Designing an antibody Fv against a glutaredoxin family protein

A surface that mixes charged and greasy side chains poses an awkward chemical problem. A binder must cover the hydrocarbon while compensating any polar group that it strips of water. Our target, a glutaredoxin family protein from a Chloroflexota bacterium, presents such a surface.

Target sequence: MIRVRLMARPDCGLCDEALGALRRLSRRTSLDIERVDVTRDPDLLGRYLVRVPVLVVGGAELDAAGIDDAAIGRWLDEVAG

Starting Fv: VH: DVQLQESGPSLVKPSQTLSLTCSVTGDSITSDIWSWIRKFPGNRLEYMGYVSSSGKTYYNPSLKSRISITRDTSKNQYYLDLNSVTTEDTATYYCANSLLEYWGQGTLVTVSA VL: DIVLTQSPATLSVTPGNSVSLSCRASQSILDLLHWYQQKSHESPRLLIKYASYRASGIPSRFRGRGRGTRFRLSINSVETEDFGMYFCQQLYGLPWTFGGGTKLEIK

Modelled complex:
Amino acid sequence: MIRVRLMARPDCGLCDEALGALRRLSRRTSLDIERVDVTRDPDLLGRYLVRVPVLVVGGAELDAAGIDDAAIGRWLDEVAG
Amino acid sequence: DVQLQESGPSLVKPSQTLSLTCSVTGDSITSDIWSWIRKFPGNRLEYMGYVSSSGKTYYNPSLKSRISITRDTSKNQYYLDLNSVTTEDTATYYCANSLLEYWGQGTLVTVSA
Amino acid sequence: DIVLTQSPATLSVTPGNSVSLSCRASQSILDLLHWYQQKSHESPRLLIKYASYRASGIPSRFRGRGRGTRFRLSINSVETEDFGMYFCQQLYGLPWTFGGGTKLEIK
């Protein structure tokens, strides 16, 4: 089980695409996906608003705008290993 | 369903502190960032700063440490204090939530001798 | 501070016609721009979030476009209730800043 947080904002097409990619990948890898709204917490807002979508697993981050399923999958394998 | 309402004096003398309250209903202030904005005569808007539910603040450098934004989570209120006011601080003051989605109705504060 | 320049300062239109309002940023702000309407004696009303997403309850005749430094707000078939002030606001960097506004008035 890989616990993945998707740092996102409401009204974000790229965030929706990243969530879609994670959901497709969860068919082959056990993922616990949490979508986090960065706009309601000042630390998250400052760290992520200009960067969304960002995937976070433990201490590792991936800037996921426009990244395809395969690239996300490879990253998940790296951070899980 | 979130509603914000500003309250406080409408007239403040130069050199005094302008103090305003924002009362929030329909949501808890423990879950958002809470902002103050002002609109000067002539339609210029200025973002003043925020306070978070944890008490973290941001202040516009243009206010040169004259500003303090605080909150009281038990009253679901947050506050603006602006020190050492001059007539140039005459404006309509608004409170608003994170990213300025919901605004209070505004309160005009006149600074005059 | 990031400067937002709105043009024109005033726009006169006959109801039923369409208009377009401009907002330019002094640096790239991605899509991190909101549009507001403010009528006399009212607080600002959020119209468009993140350059292109209509806020809840906003009629479809309002459309936002842009990314980077150039943004536009279009109003198709202007109605009498649309007259008032329009402001853009950036969310890219603190302090958040506003444009100087465009007044939309009846021709």
């Amino acid at each position: 089980m890989i616990r993945v947080r998707l740092m996102a904002r409401p009204d974000c097409g790229l965030c929706d695409e990243a969530l879609g990619a994670l959901r497709r990948l969860s068919r082959r890898t056990s993922l616990d996906i949490e979508r986090v709204d960065v706009t309601r917490d000042p630390d998250l807002l400052g760290r992520y608003l200009v960067r969304v979508p960002v995937l976070v697993v433990g201490g590792a981050e991936l800037d996921a705008a426009g990244i395809d399923d395969a690239a996300i999958g490879r990253w998940l394998d790296e951070v899980a290993g | 369903d979130v509603q914000l309402q500003e309250s406080g004096p409408s007239l403040v003398k130069p050199s005094q502190t302008l103090s305003l309250t924002c009362s929030v209903t329909g949501d808890s202030i423990t879950s958002d960032i809470w902002s103050w904005i002002r609109k000067f005569p002539g339609n210029r808007l200025e973002y003043m700063g925020y306070v978070s539910s944890s008490g973290k603040t941001y202040y516009n450098p243009s206010l040169k440490s004259r500003i303090s934004i605080t909150r009281d989570t038990s009253k679901n209120q947050y506050y603006l204090d602006l020190n050492s006011v001059t007539t140039e601080d005459t404006a309509t003051y608004y409170c608003a939530n994170s990213l300025l989605e919901y605004w209070g109705q505004g309160t005009l504060v006149t600074v005059s001798a | 501070d990031i400067v937002l320049t709105q043009s024109p300062a005033t726009l006169s239109v006959t109801p039923g016609n369409s208009v377009s309002l401009s907002c330019r940023a002094s640096q790239s702000i991605l899509d991190l721009l909101h549009w507001y309407q403010q009528k006399s004696h009212e607080s600002p009303r959020l119209l468009i979030k993140y350059a292109s997403y209509r806020a809840s309850g906003i009629p479809s005749r309002f459309r936002g476009r842009g990314r980077g430094t150039r943004f536009r707000l279009s109003i198709n078939s202007v109605e009498t209730e649309d007259f008032g002030m329009y402001f853009c606001q950036q969310l890219y960097g603190l302090p958040w800043t506003f444009g100087g506004g465009t007044k939309l008035e009846i021709k």

All structures and binding outcomes here come from computation, not measurement. Numbering is sequential along each chain and follows no antibody scheme. Binder residues are marked HC (heavy chain) or LC (light chain), and unmarked residues belong to the target.

The site includes a loop bearing Arg9, Pro10 and Asp11, and a largely helical stretch bearing Thr39, Arg40, Asp41, Pro42, Asp43, Leu45, Leu49 and Val50. Each variant is built on the current lead and compared with it, beginning with the starting Fv.

Variant 1. From what the model says, HC Ile33Val/LC Tyr50Arg likely diminishes binding greatly. In the lead, HC Ile33 lies against Arg40, Asp41 and Pro42, and LC Tyr50 against Arg9 and Asp11. The variant has no reliable placement on the target. Valine removes a carbon from one contact, while arginine puts positive charge near Arg9, and either could be responsible.

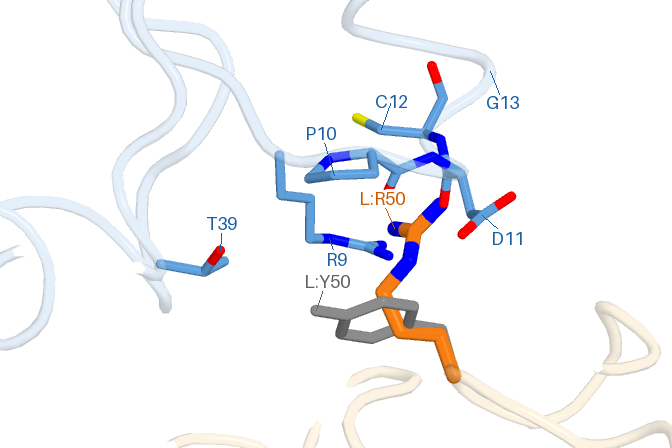
LC Tyr50Arg near Arg9, Asp11 and Thr39, with the variant laid onto the earlier pose, the old side chain gray, the new one orange and target residues blue. Here and below, any dashes link polar atoms that lie close in one sampled model; the text goes by what most predictions agree on, which may be fewer bonds.

Variant 2. Next comes HC Asp32Asn/Leu99Tyr, whose predicted binding is far weaker than the current lead's. HC Asp32 forms a salt bridge with Arg40 in the lead, and HC Leu99 rests on Thr39. The variant cannot be positioned with confidence, so we cannot tell whether lost charge or added bulk matters more.

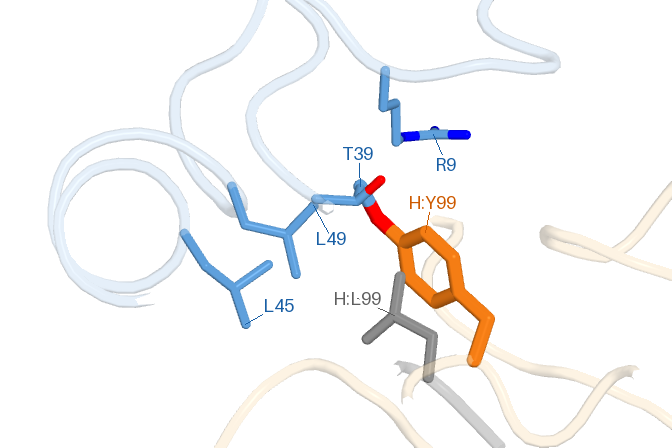
HC Leu99Tyr with Arg9, Thr39, Leu45 and Leu49.

Variant 3. Engineered into the current lead, LC Leu32Ile/Tyr50Val loosens modelled binding sharply. LC Leu32 normally covers Leu49 and Val50, while the LC Tyr50 ring meets Arg9 and Asp11. Both replacements branch close to the backbone and may fail to reach these partners, but no dependable pose emerges to confirm this.

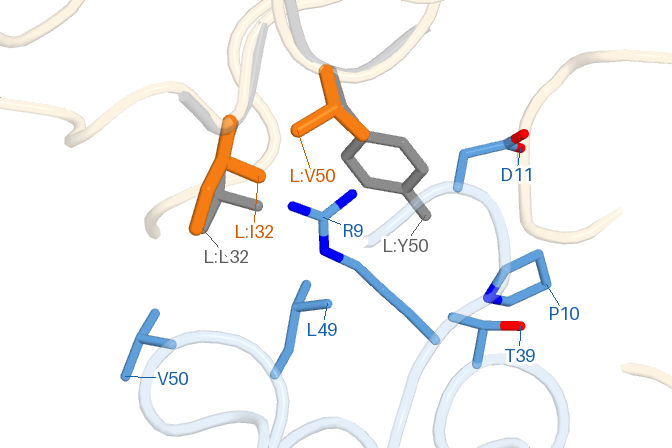
LC Leu32Ile/Tyr50Val near Arg9, Asp11, Leu49 and Val50, with the variant laid onto the earlier pose.

Variant 4. Where LC Tyr53Lys is made, predicted affinity slips, and the lead is unchanged. The tyrosine leans on Asp11 and hydrogen-bonds to the Gly13 backbone. Lysine might in principle pair with Asp11, but the variant's placement is uncertain. Perhaps a flexible, charged side chain is a poor substitute for a largely nonpolar one here.

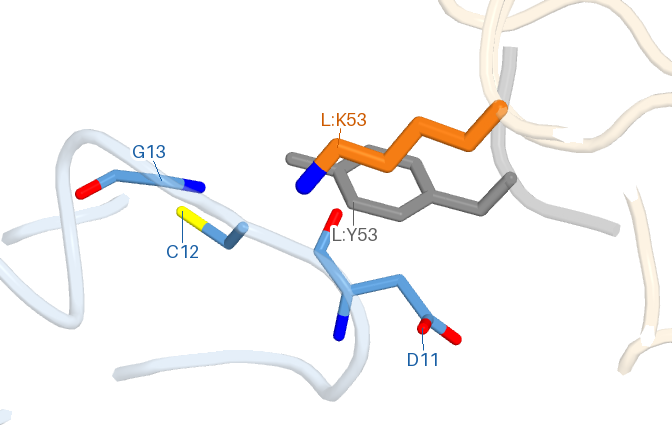
LC Tyr53Lys with Asp11, Cys12 and Gly13.

Variant 5. The model suggests that HC Ser31Asp enhances binding. The serine makes backbone and side-chain hydrogen bonds with Arg40, whereas the aspartate only grazes it. Elsewhere, LC Leu30 gains contact with Val50. Negative charge near an arginine may help, although the contacts do not clearly explain the gain. This variant becomes the current lead.

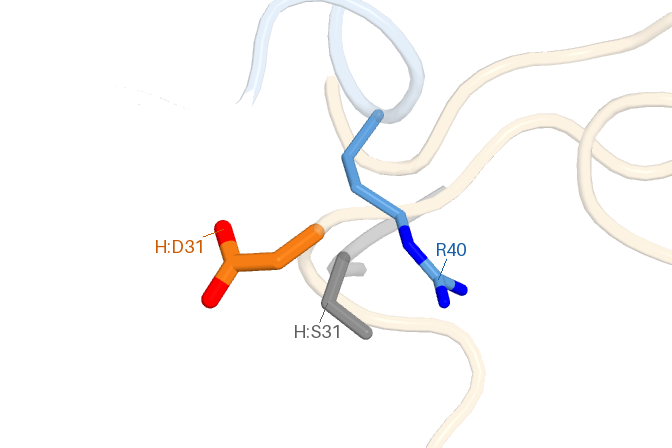
HC Ser31Asp beside Arg40.

Variant 6. For LC Tyr50Trp, computed binding is on par with the current lead's. Tryptophan keeps the contact with Arg9, gives up Asp11, reaches Leu49 and hydrogen-bonds to the Pro10 backbone. These exchanges seem to cancel, suggesting room for a larger aromatic ring. The lead retains tyrosine.

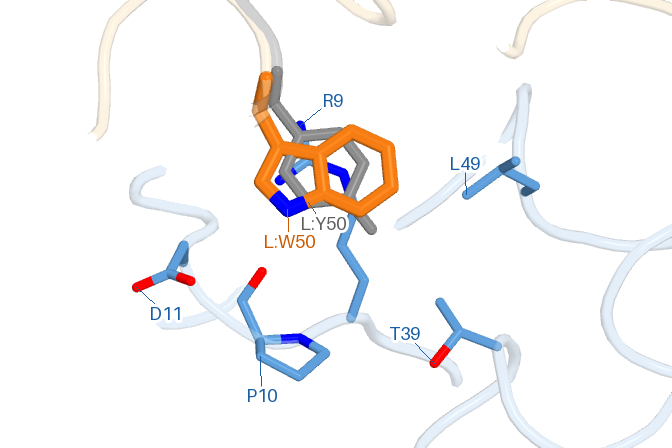
LC Tyr50Trp with Arg9, Pro10, Asp11, Thr39 and Leu49.

Variant 7. Introduced into the current lead, HC Tyr50Phe tightens predicted binding. Either ring sits against Pro42, so the contacts alone do not explain the difference. Proline offers a hydrocarbon face that suits aromatic rings, and removing the hydroxyl may spare the cost of dehydrating an unpartnered polar group. The mutation is carried forward.

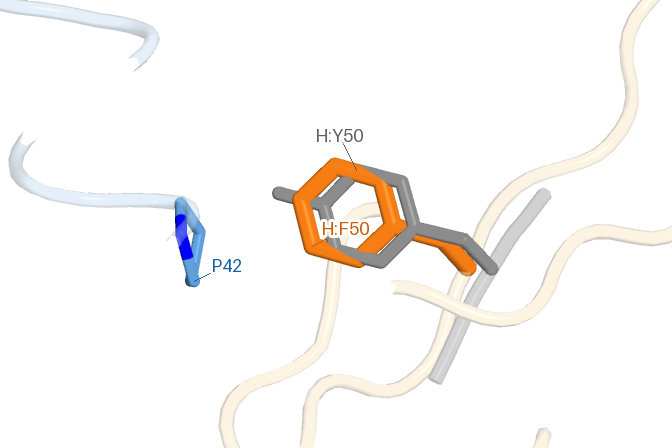
HC Tyr50Phe beside Pro42.

Variant 8. With LC Asp31Ile, expected affinity falls steeply. The aspartate forms a salt bridge with Arg9, which isoleucine cannot do. The binder adopts a different pose, in which the new side chain merely brushes Thr39. We may infer that the acid helps orient the Fv at this stage, and the lead keeps it.

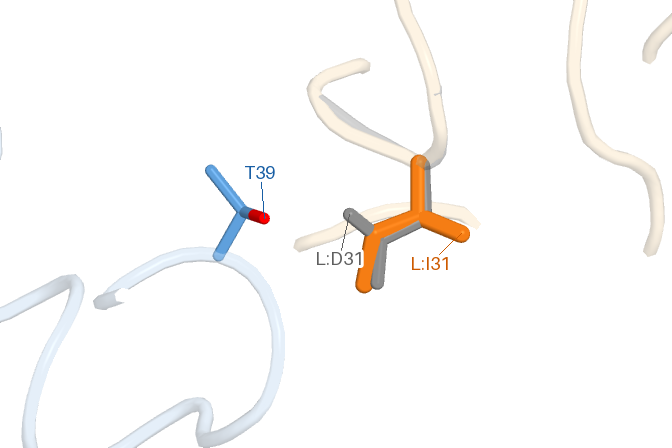
LC Asp31Ile near Thr39, with the old binder laid onto the new pose.

Variant 9. According to the model, HC Ser98Leu/LC Tyr50Trp likely enhances binding. HC position 98 trades a hydrogen bond to the Thr39 backbone for nonpolar contact with Leu45. LC Trp50 covers Arg9, Asp11 and Leu49, while LC Leu32 loses Leu49 and LC Trp96 loses Leu45. Since tryptophan alone made little difference in an earlier lead, the leucine is the likelier contributor, though it is never tested alone. Both mutations enter the lead.

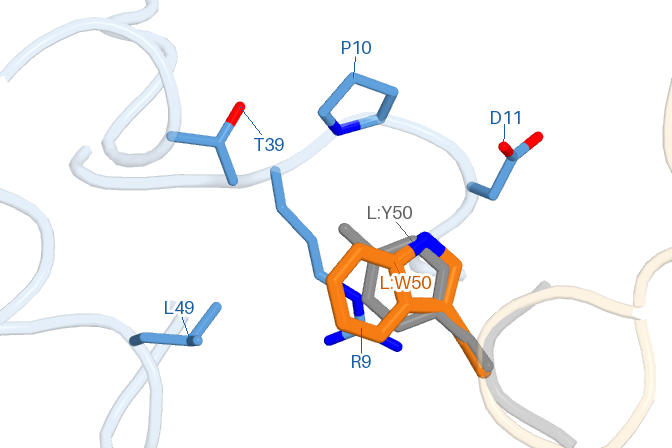
LC Tyr50Trp with Arg9, Pro10, Asp11, Thr39 and Leu49.

Variant 10. The variant assessed here is HC Phe50Asp/Ser52Asp, and its modelled binding is much weaker than the current lead's. Both original residues touch Pro42. HC Asp52 still does, but HC Asp50 has no lasting partner, although LC Trp96 regains Leu45. Replacing a ring and adding two carboxylates near Pro42 and the acidic Asp43 plausibly costs both packing and electrostatic energy.

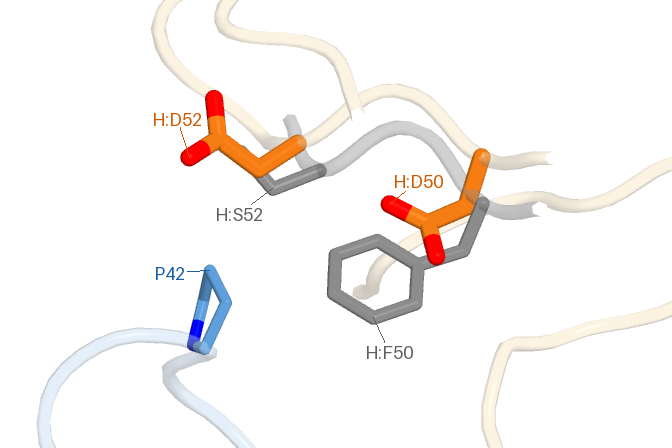
HC Phe50Asp/Ser52Asp around Pro42.

Variant 11. Built into the current lead, HC Ile33Gly loosens predicted binding greatly. Isoleucine spans Arg40, Asp41 and Pro42, whereas glycine holds none of them. HC Leu98 picks up Pro42, HC Leu99 reaches Leu45 and LC Leu32 regains Leu49, yet these contacts apparently cannot replace the missing side chain. This single mutation establishes that the position matters in the model.

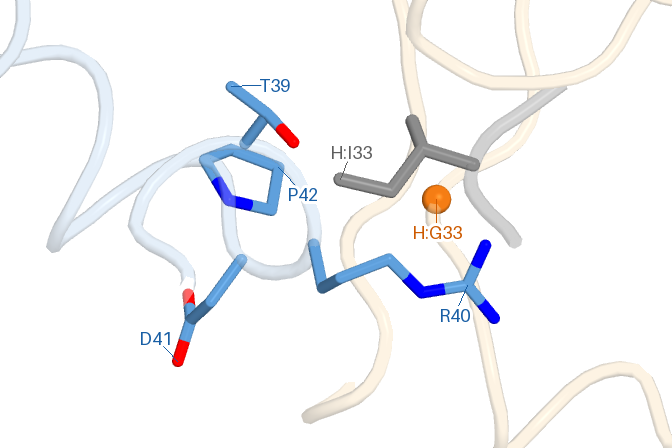
HC Ile33Gly with Thr39, Arg40, Asp41 and Pro42.

Variant 12. Where HC Ile33Val/LC Tyr92Met is made, computed affinity drops a long way. Valine retains Pro42 but loses Arg40 and Asp41, while methionine takes over the tyrosine's contact with Val50. Added contacts from LC Leu32 to Leu49, LC Trp50 to Thr39 and LC Trp96 to Leu45 do not compensate. Shortened reach at HC position 33 fits the glycine result, but the lost LC ring may also contribute.

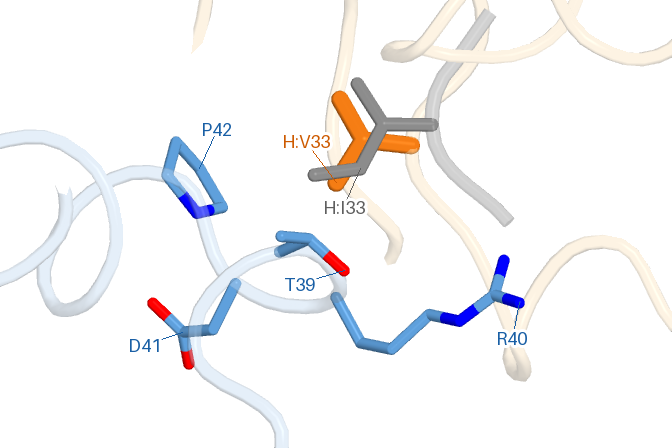
HC Ile33Val with Thr39, Arg40, Asp41 and Pro42.

Variant 13. From what the model says, LC Leu32Tyr/Tyr53Leu likely enhances binding. LC Leu32 touches only Val50 in the lead. Tyrosine lies against Arg9, Leu49 and Val50, and hydrogen-bonds to Arg9 and the Leu49 backbone, so its ring and hydroxyl seem well matched to this mixed surface. LC Leu53 preserves the contact with Asp11. HC Phe50 gains Leu45 and HC Leu98 gains Thr39, while HC Asp32 loses its Arg40 salt bridge and LC Trp50 loses Leu49. The pair is carried forward, with the credit undivided.

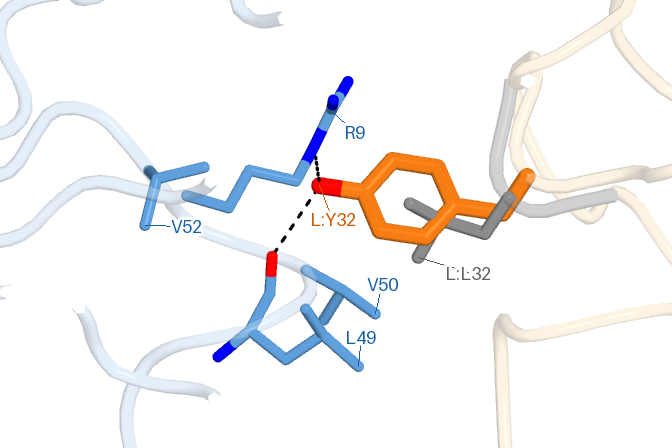
LC Leu32Tyr with Arg9, Leu49, Val50 and Val52.

Variant 14. For LC Trp50Asp/Leu53Thr, predicted binding is far weaker than the current lead's. The tryptophan covers Arg9 and Asp11, and the leucine adjoins Asp11. Both replacements are smaller and more polar, and no trustworthy pose results. Lost packing and repulsion from Asp11 are possible causes.

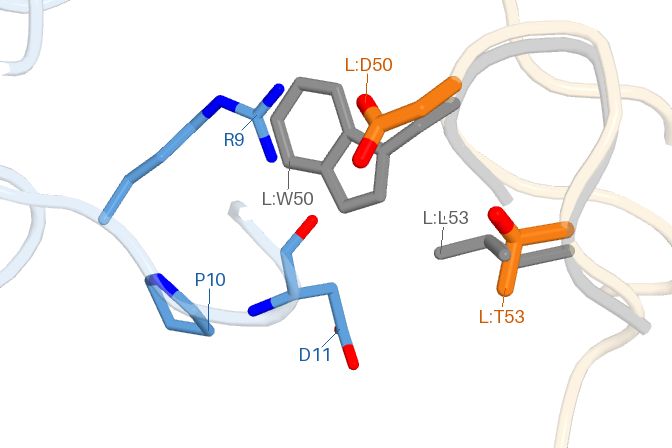
LC Trp50Asp/Leu53Thr near Arg9, Pro10 and Asp11, with the variant laid onto the earlier pose.

Variant 15. Engineered into the current lead, LC Tyr32Ser/Tyr92Ile loosens modelled binding severely. Serine keeps a hydroxyl but sustains none of the interactions of LC Tyr32 with Arg9, Leu49 and Val50, presumably because it is too short. LC Ile92 still meets Val50, as the tyrosine did. The visible loss is at LC position 32, although both changes may matter.

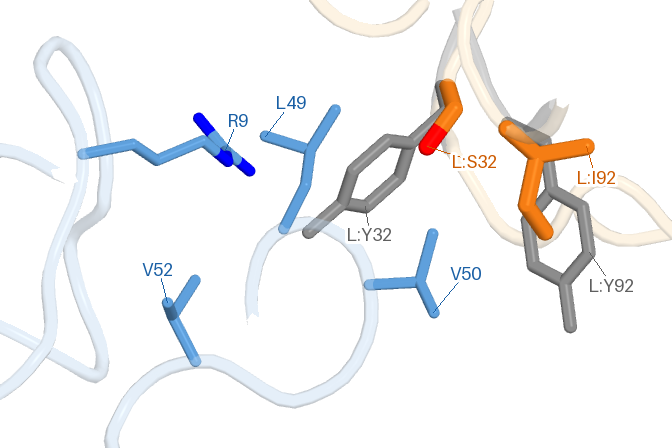
LC Tyr32Ser/Tyr92Ile with Arg9, Leu49, Val50 and Val52.

Variant 16. With HC Phe50Ser/Leu99Arg, expected affinity declines sharply. Serine gives up the ring's contacts with Pro42 and Leu45. Arginine keeps the leucine's contact with Thr39, adds a hydrogen bond to it, reaches Pro10 and forms a salt bridge with Asp37. These additions may be too little to repay the lost ring, or the arginine may carry a dehydration cost of its own.

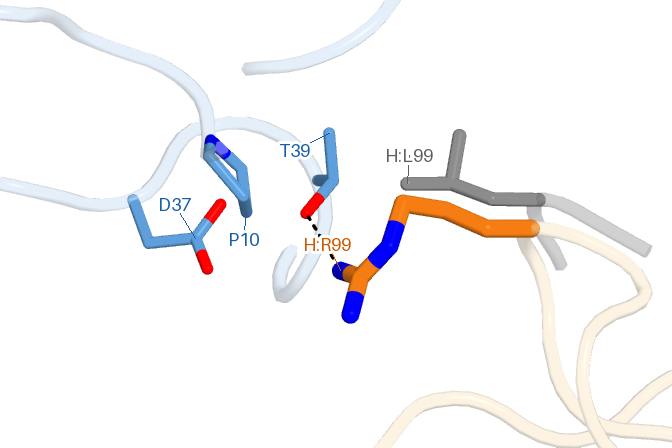
HC Leu99Arg with Pro10, Asp37 and Thr39.

Variant 17. The model indicates that LC Leu30Ser/Tyr32Val greatly diminishes binding. LC Leu30 only skims Val50, and serine loses even that. LC Val32 hardly reaches Val50 and abandons the tyrosine's interactions with Arg9 and Leu49, while LC Trp50 loses Asp11. As in variant 15, a short side chain at LC position 32 is the likely problem, though again it is not isolated.

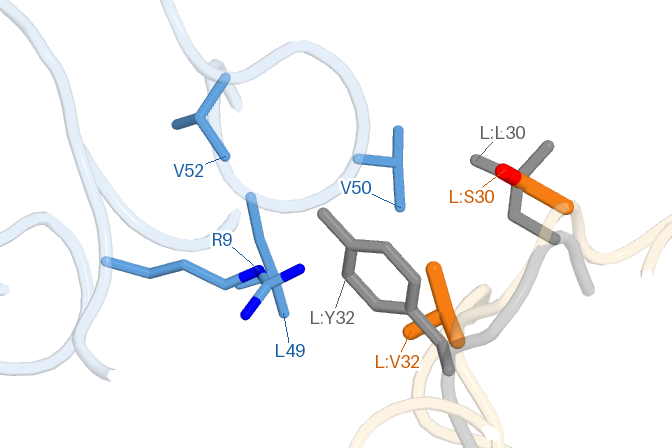
LC Leu30Ser/Tyr32Val with Arg9, Leu49, Val50 and Val52.

Variant 18. Here we assess HC Ile33Ser, whose computed binding is much weaker than the current lead's. Packing against Arg40, Asp41 and Pro42 gives way to a hydrogen bond with the Thr39 backbone, and HC Ser53 gains another with the Arg40 backbone. Such bonds largely replace ones made with water, which may explain why they fail to offset the lost nonpolar surface.

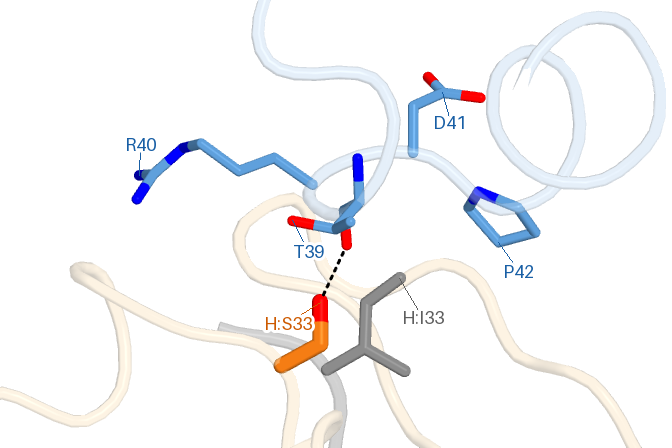
HC Ile33Ser with Thr39, Arg40, Asp41 and Pro42.

The best design overall is variant 13, which carries HC Ser31Asp/Tyr50Phe/Ser98Leu and LC Leu32Tyr/Tyr50Trp/Tyr53Leu. It is predicted to bind far better than the starting Fv, and its interface is modelled with confidence.

Final Fv: VH: DVQLQESGPSLVKPSQTLSLTCSVTGDSITDDIWSWIRKFPGNRLEYMGFVSSSGKTYYNPSLKSRISITRDTSKNQYYLDLNSVTTEDTATYYCANLLLEYWGQGTLVTVSA VL: DIVLTQSPATLSVTPGNSVSLSCRASQSILDYLHWYQQKSHESPRLLIKWASLRASGIPSRFRGRGRGTRFRLSINSVETEDFGMYFCQQLYGLPWTFGGGTKLEIK

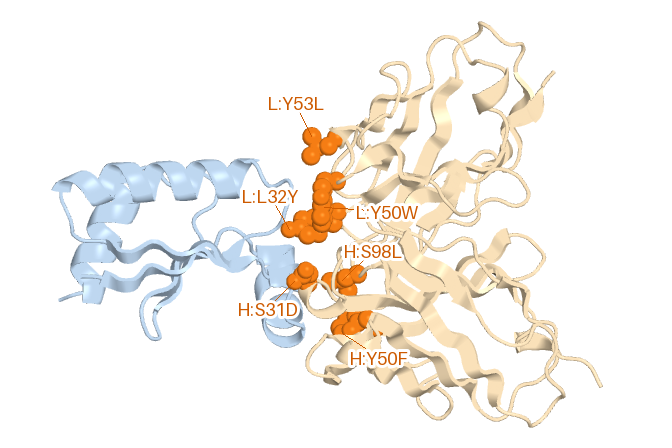
The whole final complex, with the target pale blue, the binder pale orange and side chains that differ from the start as orange spheres.

What, then, does this target want? Along the stretch from Thr39 to Leu45, the predictions favor nonpolar side chains with sufficient reach: HC Ile33 across Arg40, Asp41 and Pro42, HC Phe50 over Pro42 and Leu45, and HC Leu98 and Leu99 around Thr39. The evidence is firmest for the first two, which are tested through single mutations.

On the other side, they favor aromatic residues. LC Tyr32 links Arg9 to Leu49 and Val50, tryptophan or tyrosine at LC position 50 covers Arg9 and Asp11, and LC Tyr92 and Trp96 meet Val50 and Leu49, respectively. LC position 53 accepts tyrosine or leucine beside Asp11.

Among charged residues, the predictions favor HC Asp31 near Arg40 and retaining LC Asp31, although the latter's salt bridge to Arg9 is not seen in the final interface. HC Lys56 pairs with Asp43 and LC Lys49 with Asp11, while HC Glu101 lies near the like-charged Asp11; none of these three is varied.

The predictions argue against shrinking HC Ile33 or placing lysine at LC position 53. Judging from paired mutations, they also disfavor short side chains at LC position 32 and nonaromatic ones at position 50 of either chain. In these models, extra hydrogen bonds or a new salt bridge do not rescue a design that gives up its central packing.